Mutating a minibinder against a translation-inhibition endoribonuclease

The surface that the binder covered lay on a translation-inhibition endoribonuclease, possibly one domain of a larger protein. It joined a loop near the start of the chain to a later loop and the helix that follows, with a neighbouring helix at the edge. All the structures and outcomes here came from computation, and none was measured.

The target's sequence was: MSKEIIHTDAAPAAVGPYSQAVAVSGSKTVYLSGQIGLEPGSGELVSENFDAQVRQAFANMEAVIKEAGGTLNNIVKLTLFLTDLSRFTAANAIMAELIPQPFPARSTIGVASLPKGAQFEVEAILVL

The 93-residue starting binder, our initial lead, was: SKKILFRYIRQMIENYKSFLKQYGGYDFFLQNAVNYLLEKAKNASPETKEELRQAAEEFLSAIKSGAPEEEIEKAKQKFLEVLDKVEEEEENQ

Modelled complex:
Amino acid sequence: MSKEIIHTDAAPAAVGPYSQAVAVSGSKTVYLSGQIGLEPGSGELVSENFDAQVRQAFANMEAVIKEAGGTLNNIVKLTLFLTDLSRFTAANAIMAELIPQPFPARSTIGVASLPKGAQFEVEAILVL
Amino acid sequence: SKKILFRYIRQMIENYKSFLKQYGGYDFFLQNAVNYLLEKAKNASPETKEELRQAAEEFLSAIKSGAPEEEIEKAKQKFLEVLDKVEEEEENQ
Repeated sequence: MSKEIIHTDAAPAAVGPYSQAVAVSGSKTVYLSGQIGLEPGSGELVSENFDAQVRQAFANMEAVIKEAGGTLNNIVKLTLFLTDLSRFTAANAIMAELIPQPFPARSTIGVASLPKGAQFEVEAILVL
Repeated sequence: SKKILFRYIRQMIENYKSFLKQYGGYDFFLQNAVNYLLEKAKNASPETKEELRQAAEEFLSAIKSGAPEEEIEKAKQKFLEVLDKVEEEEENQ
């Protein structure tokens, strides 16, 4: 897999743990379904706590990535869905702890609701 | 960790012009970022936490009122100074 970070001063600089764009070449592209903070065994939300839901959602996603034969470094695009954008900084801080540099391209979107009353969902695209 | 939070808030303050161009609602995001930081700041005194809130409000007010750049920069520097004070108190036990 070959990964190139794209940056230009003609667009606003990144203001979080993301790149303006990522160009990739590799043998396989994997499109992951979104993950919310469900505990794998019970299928229930791990907690009412936003931070805990974020960490569990990323853990669930990483498990799927490993099954696909990749690592978190293979992520080229993330989409974050939040029901409350006031939690934007919390999501950024946790992502920066968990996701290796160089950071993927990313969108962060406020949504009306998520399945099972979740507060956070993450969706990824990988290139192997 | 709280180090990452301080870094992000410092970036929001120092690069406020880029944030204003990118999202709109800079006041919403900055205020909520400060609130989240202060929620995680267990060691900083109530007085220093209140100074940070006030410095954030003064900085945002200067931006919203269209104050001269010199006045905005003065508020920015005060905000950064208080942010440093919060960080110092968090590192001291």

The model could not place this binder on the target with confidence. Each mutant was built on the current lead and compared with it. Mutations always refer to the binder.

1. We began with Phe28→Val in helix 2, where the original ring had no reliable contacts to read. Should the binder carry this mutation, the prediction ran, its affinity would fall. Its placement stayed uncertain, so contacts offered no explanation.

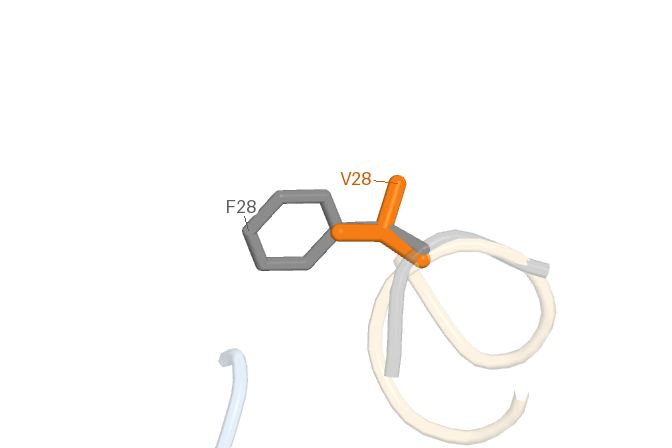
Phe28→Val, with the old binder overlaid on the new pose and no target residue near enough to draw; close-ups show old side chains gray, new ones orange and target residues blue. Dashes in these pictures mark polar contacts in a single prediction; the text goes by what most predictions agree on, which may be fewer bonds.

2. Ile4→Pro changed the start of helix 1, where the isoleucine's partners were unknown. The short version: likely no change in binding. The binder remained unplaced, and the lead stood. Proline may have been tolerated because a helix's first turn needs no backbone NH donors.

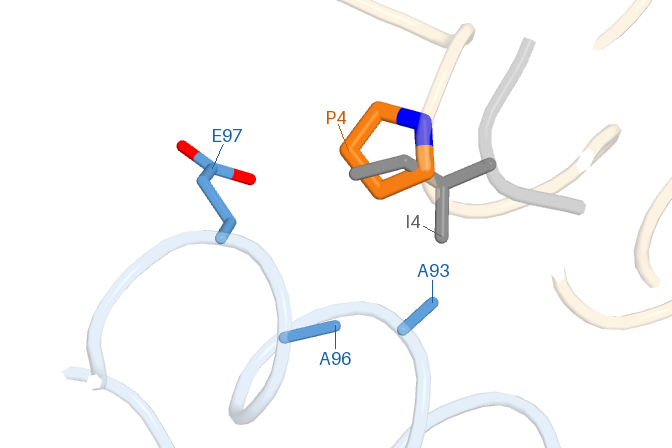
Ile4→Pro beside target Ala93, Ala96 and Glu97.

3. Ile4→Met/Phe19→Tyr altered two helix 1 residues, neither with established contacts. For this variant, predicted affinity fell relative to the current lead. No dependable complex emerged, and neither mutation could be singled out.

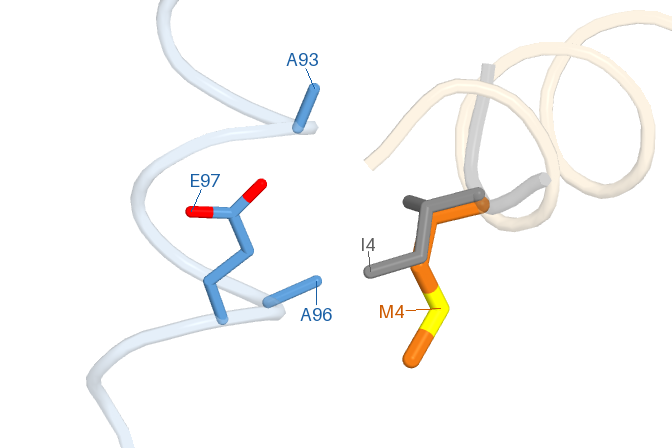
Ile4→Met beside target Ala93, Ala96 and Glu97.

4. Leu5→Met/Tyr36→Phe changed helices 1 and 2, again at residues with unknown partners. Scored against the target, it showed a computed loss in affinity. The binding arrangement was still unresolved, and the cost could have come from either mutation.

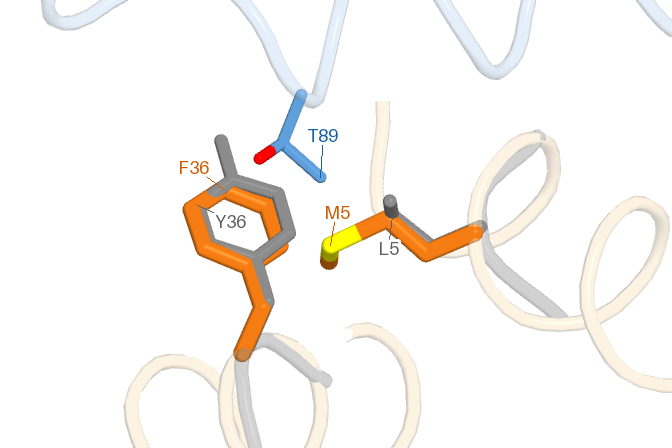
Leu5→Met/Tyr36→Phe near target Thr89, with the old binder overlaid on the new pose.

5. Leu5→His put a polar ring in place of that same unplaced leucine. It weakened predicted binding. Position 5 may have preferred a hydrophobic side chain, though there were no trustworthy contacts to confirm it.

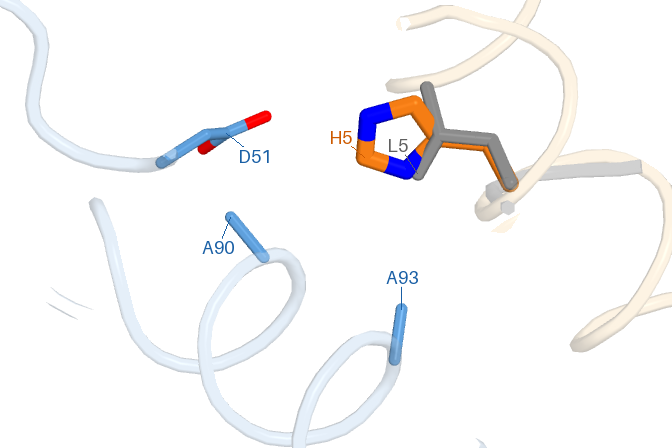
Leu5→His near target Asp51, Ala90 and Ala93, with the old binder overlaid on the new pose.

6. Asn15→Gln lengthened a helix 1 amide whose contacts were likewise unknown. Carrying it, the binder was predicted to interact more strongly, and it became the current lead. The model now settled on a placement, yet Gln15 made no persistent contact with the target. Glutamine suits helices better than asparagine, so it may have steadied helix 1.

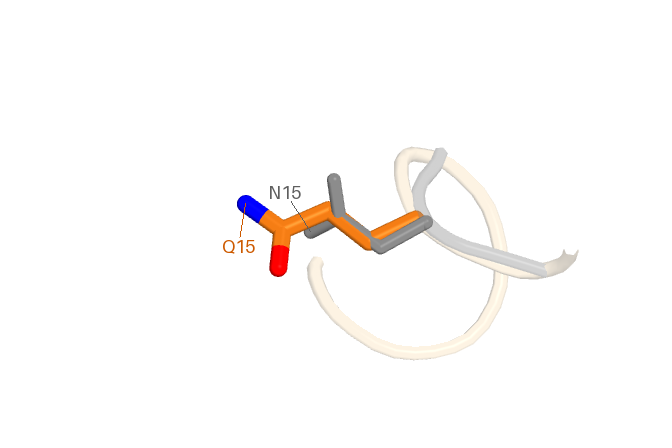
Asn15→Gln, with no target residue near enough to draw.

7. Leu38→Phe enlarged a helix 2 residue that had no lasting contact with the target. With this mutation, affinity was expected to rise, and the mutant took over as lead. Phe38 also stayed off the interface, but the binder's Glu39 gained a salt bridge to target Arg87. Perhaps the larger ring adjusted how the helix sat.

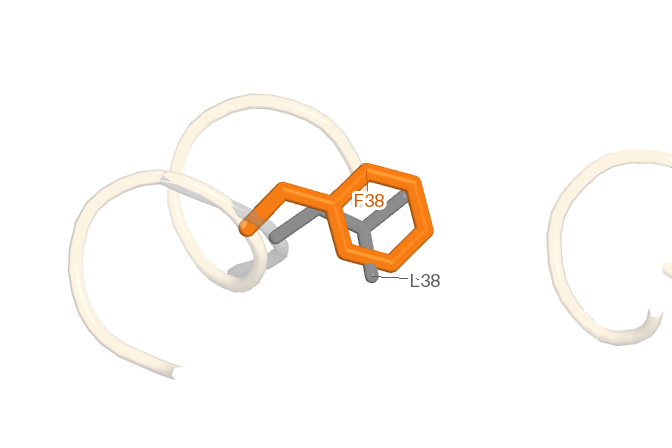
Leu38→Phe, with no target residue near enough to draw.

8. Next came Ile4→Pro/Phe29→Tyr. Ile4 had rested against target Ala96 and Glu97, and Phe29, in helix 2, against Leu85 and Phe88. In short, likely better binding, so both mutations were carried forward. Pro4 kept the same partners, while Tyr29 retained only Phe88. The binder's Leu5, Tyr8 and Gln15 now met target Ala93, Pro17 and Val15, respectively, although its Gln22 lost a hydrogen bond to Tyr18. Helix 1 seemed to have seated more closely. Proline alone had been neutral, but in a different background, so the credit could not be assigned.

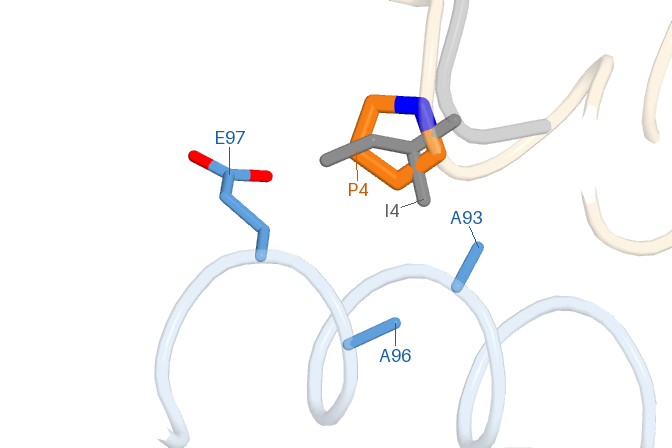
Ile4→Pro beside target Ala93, Ala96 and Glu97.

9. Arg7→Asn/Tyr26→Phe changed a residue each in helices 1 and 2, neither in steady contact with the target. For this variant, predicted affinity rose sharply, making it the current lead. Both new residues stayed off the interface. However, the binder's Gln15 and Ser18 gained hydrogen bonds to the backbone of target Ala14 and Ala13, respectively. Binder Phe19 reached target Phe88, while Tyr23 left Val15. The benefit appeared indirect, and the two mutations were never separated.

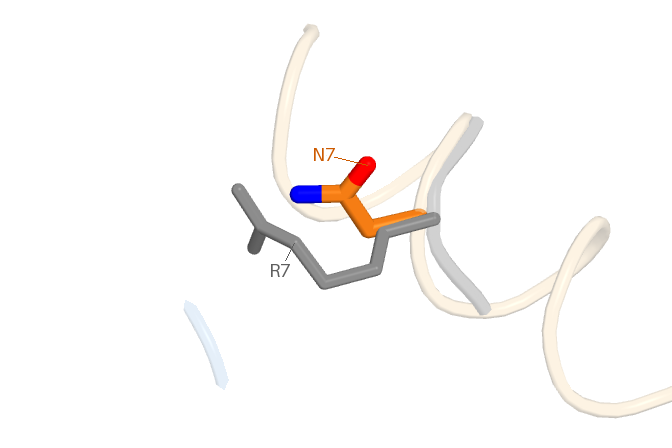
Arg7→Asn, with no target residue near enough to draw.

10. Ser18→Leu replaced the helix 1 serine that hydrogen-bonded to the backbone of target Ala13. Against the target, the model gave a large loss in affinity. Leu18 leaned on Val15 instead, as did binder Tyr23, and the binder's Gln11 and Gln15 lost their backbone hydrogen bonds too. A bulky side chain with no hydroxyl probably disturbed the whole polar fit to this loop.

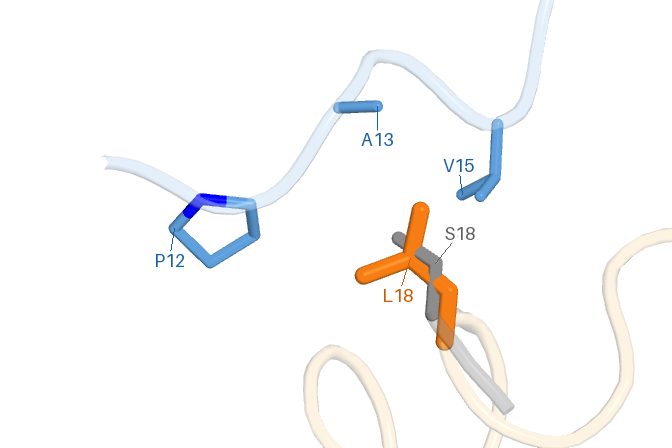
Ser18→Leu beside target Pro12, Ala13 and Val15.

11. Leu5→Val shortened the helix 1 side chain lying against target Ala93. It greatly weakened predicted binding. Val5 still touched Ala93, but binder Pro4 slid from Ala96 to Ala93, and Gln11 and Tyr23 lost hydrogen bonds to the target's Gly16 backbone and Tyr18. Given the earlier histidine result, leucine's particular shape and hydrophobicity may have kept the helix correctly positioned.

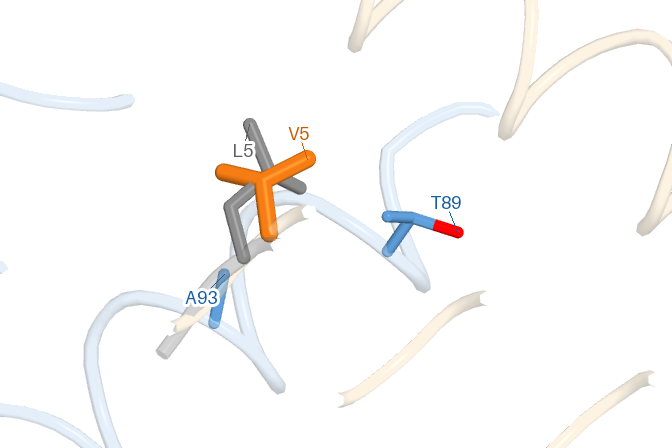
Leu5→Val beside target Thr89 and Ala93.

12. Tyr23→Pro removed a helix 1 ring that touched target Phe88 and hydrogen-bonded to Tyr18. Carrying it, the binder formed a far weaker modelled interaction than the current lead, and could no longer be placed reliably. Proline offered neither ring face nor hydroxyl, and this late in a helix it probably distorted the backbone too.

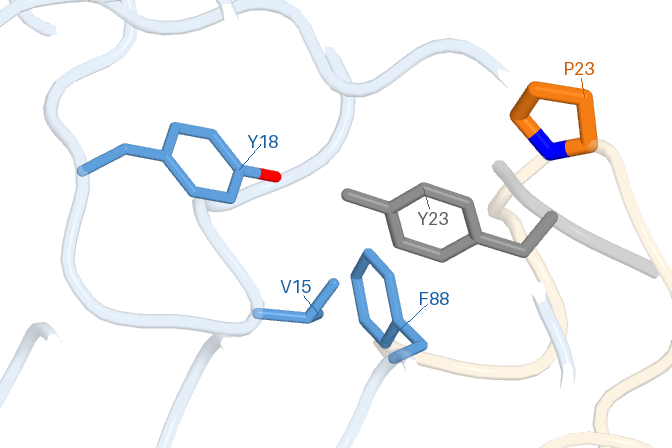
Tyr23→Pro beside target Val15, Tyr18 and Phe88.

13. Tyr36→Lys replaced a helix 2 residue that hydrogen-bonded to target Asp51 and nestled among Asp51, Arg87, Thr89 and Ala90. Should the binder carry it, the model said, affinity would fall steeply. Confidence in the placement vanished. Lysine might pair with Asp51, but it presumably could not supply the ring's broad contact. The earlier mutant containing Phe36 had also fared worse, hinting that the hydroxyl mattered, although it changed Leu5 too.

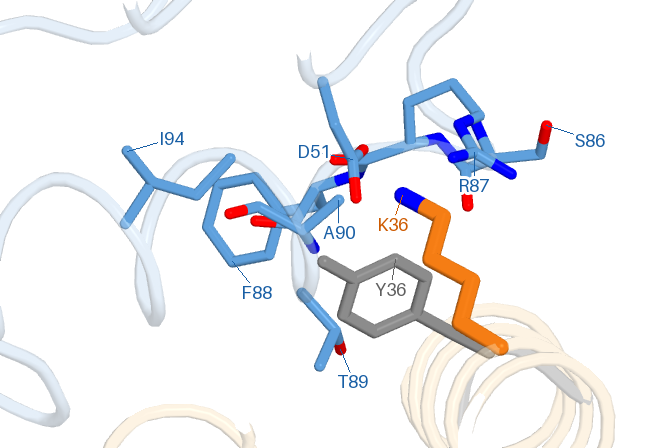
Tyr36→Lys overlaid on the earlier design's pose, near target Asp51, Arg87, Thr89 and Ala90.

14. Tyr8→Arg/Tyr23→Phe changed two helix 1 tyrosines. Tyr8 had lain against target Gly16, Pro17, Thr89 and Asn92, hydrogen-bonding to Asn92, while Tyr23 had engaged Tyr18 and Phe88. The short version: likely much worse binding. The model found no dependable placement. Losing the ring at position 8, the hydroxyl at 23, or both could have been responsible.

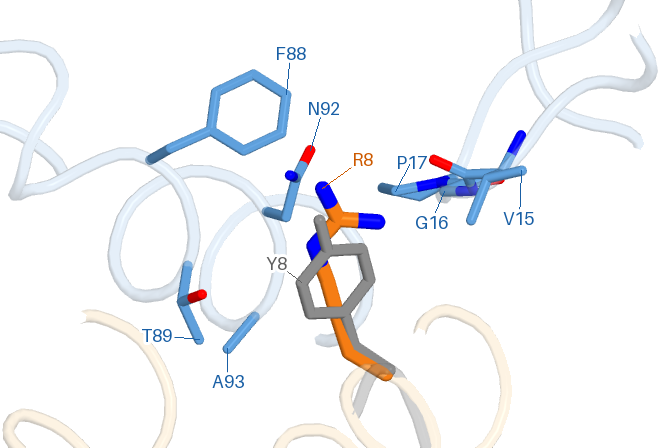
Tyr8→Arg overlaid on the earlier design's pose, near target Gly16, Pro17, Thr89 and Asn92.

15. Gln22→Val swapped out a helix 1 amide that touched target Pro12 and hydrogen-bonded to Tyr18. For this variant, computed affinity dropped far below the current lead's. Val22 touched Pro12 and Val15, but the bond to Tyr18 was gone, along with hydrogen bonds from the binder's Gln11, Ser18 and Tyr23. As at position 18, added hydrophobic contact apparently could not repay a broken polar network.

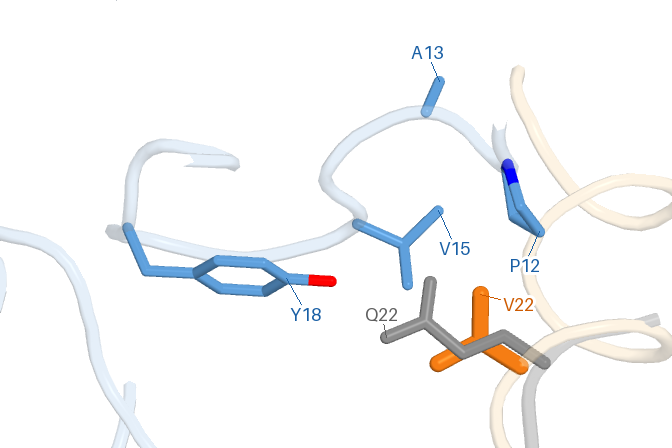
Gln22→Val beside target Pro12, Ala13, Val15 and Tyr18.

16. Phe28→Tyr added a hydroxyl to the helix 2 ring resting on target Leu85 and Ser86. The comparison gave a predicted loss in affinity. Tyr28 kept both contacts and even added a hydrogen bond to the Ser86 backbone, so the contacts did not explain the result. Possibly the hydroxyl cost more to strip of water than the bond returned.

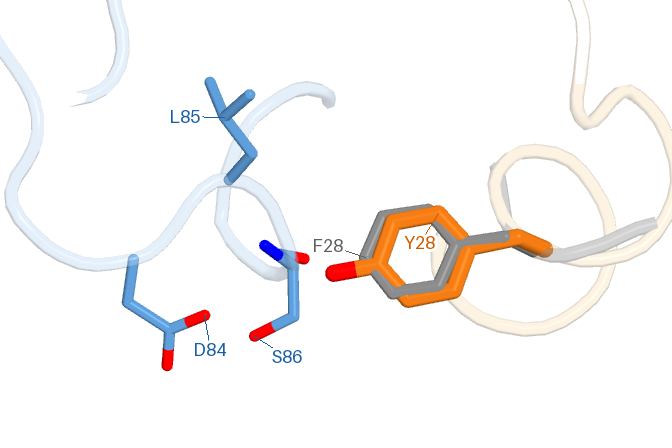
Phe28→Tyr beside target Asp84, Leu85 and Ser86.

17. Phe28→Ala cut that same ring, on target Leu85 and Ser86, back to a methyl group. It severely weakened modelled binding. Ala28 held no steady contact. The binder's Gln11 shifted its packing from target Val15 to Gly16, and Ser18 and Gln22 lost their hydrogen bonds. With valine and tyrosine also worse, a large, wholly nonpolar ring seemed to anchor this edge best.

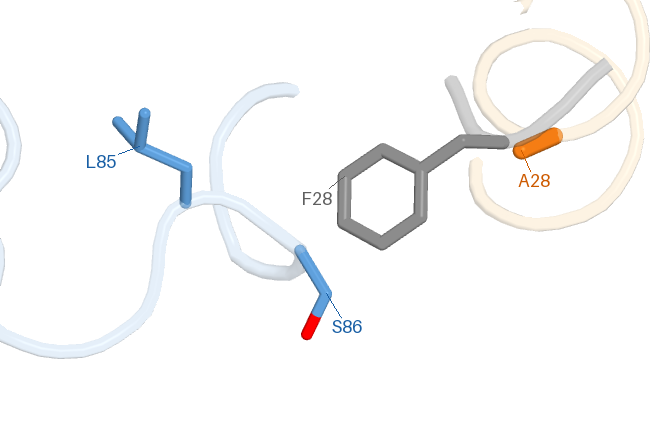
Phe28→Ala beside target Leu85 and Ser86.

The best design overall was mutant 9, carrying Ile4→Pro/Arg7→Asn/Asn15→Gln/Tyr26→Phe/Phe29→Tyr/Leu38→Phe. It was predicted to bind far better than the start, with a confidently modelled interface.

Its sequence was: SKKPLFNYIRQMIEQYKSFLKQYGGFDFYLQNAVNYLFEKAKNASPETKEELRQAAEEFLSAIKSGAPEEEIEKAKQKFLEVLDKVEEEEENQ

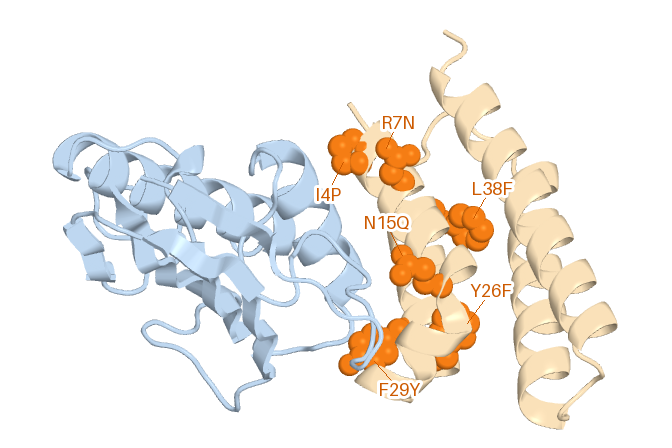
The whole final complex, with the target pale blue, the binder pale orange and side chains that differ from the start as orange spheres.

So what did this target want? Along its Pro12 to Tyr18 loop, the predictions favored polar binder side chains: Gln11, Gln15 and a small Ser18 for the exposed backbone, and Gln22 and Tyr23 for the Tyr18 side chain.

From target Leu85 to Glu97, they favored rings and hydrophobic contact. The binder's Phe28 covered Leu85 and Ser86, while Phe19, Tyr23 and Tyr29 gathered at Phe88. Tyr8 bridged Pro17 and Asn92, Leu5 met Ala93, and Pro4 lay by Ala96 and Glu97. Tyr36 spanned Asp51 to Ala90, beside salt bridges from binder Glu39 to Arg87 and Lys40 to Asp51, though these were never mutated.

The predictions argued against hydrophobic replacements at binder positions 18 and 22, proline at 23, lysine at 36, and shrinking or adding polarity to Leu5 or Phe28. They also favored looking just off the interface, since several gains came from residues that made no steady contact with the target.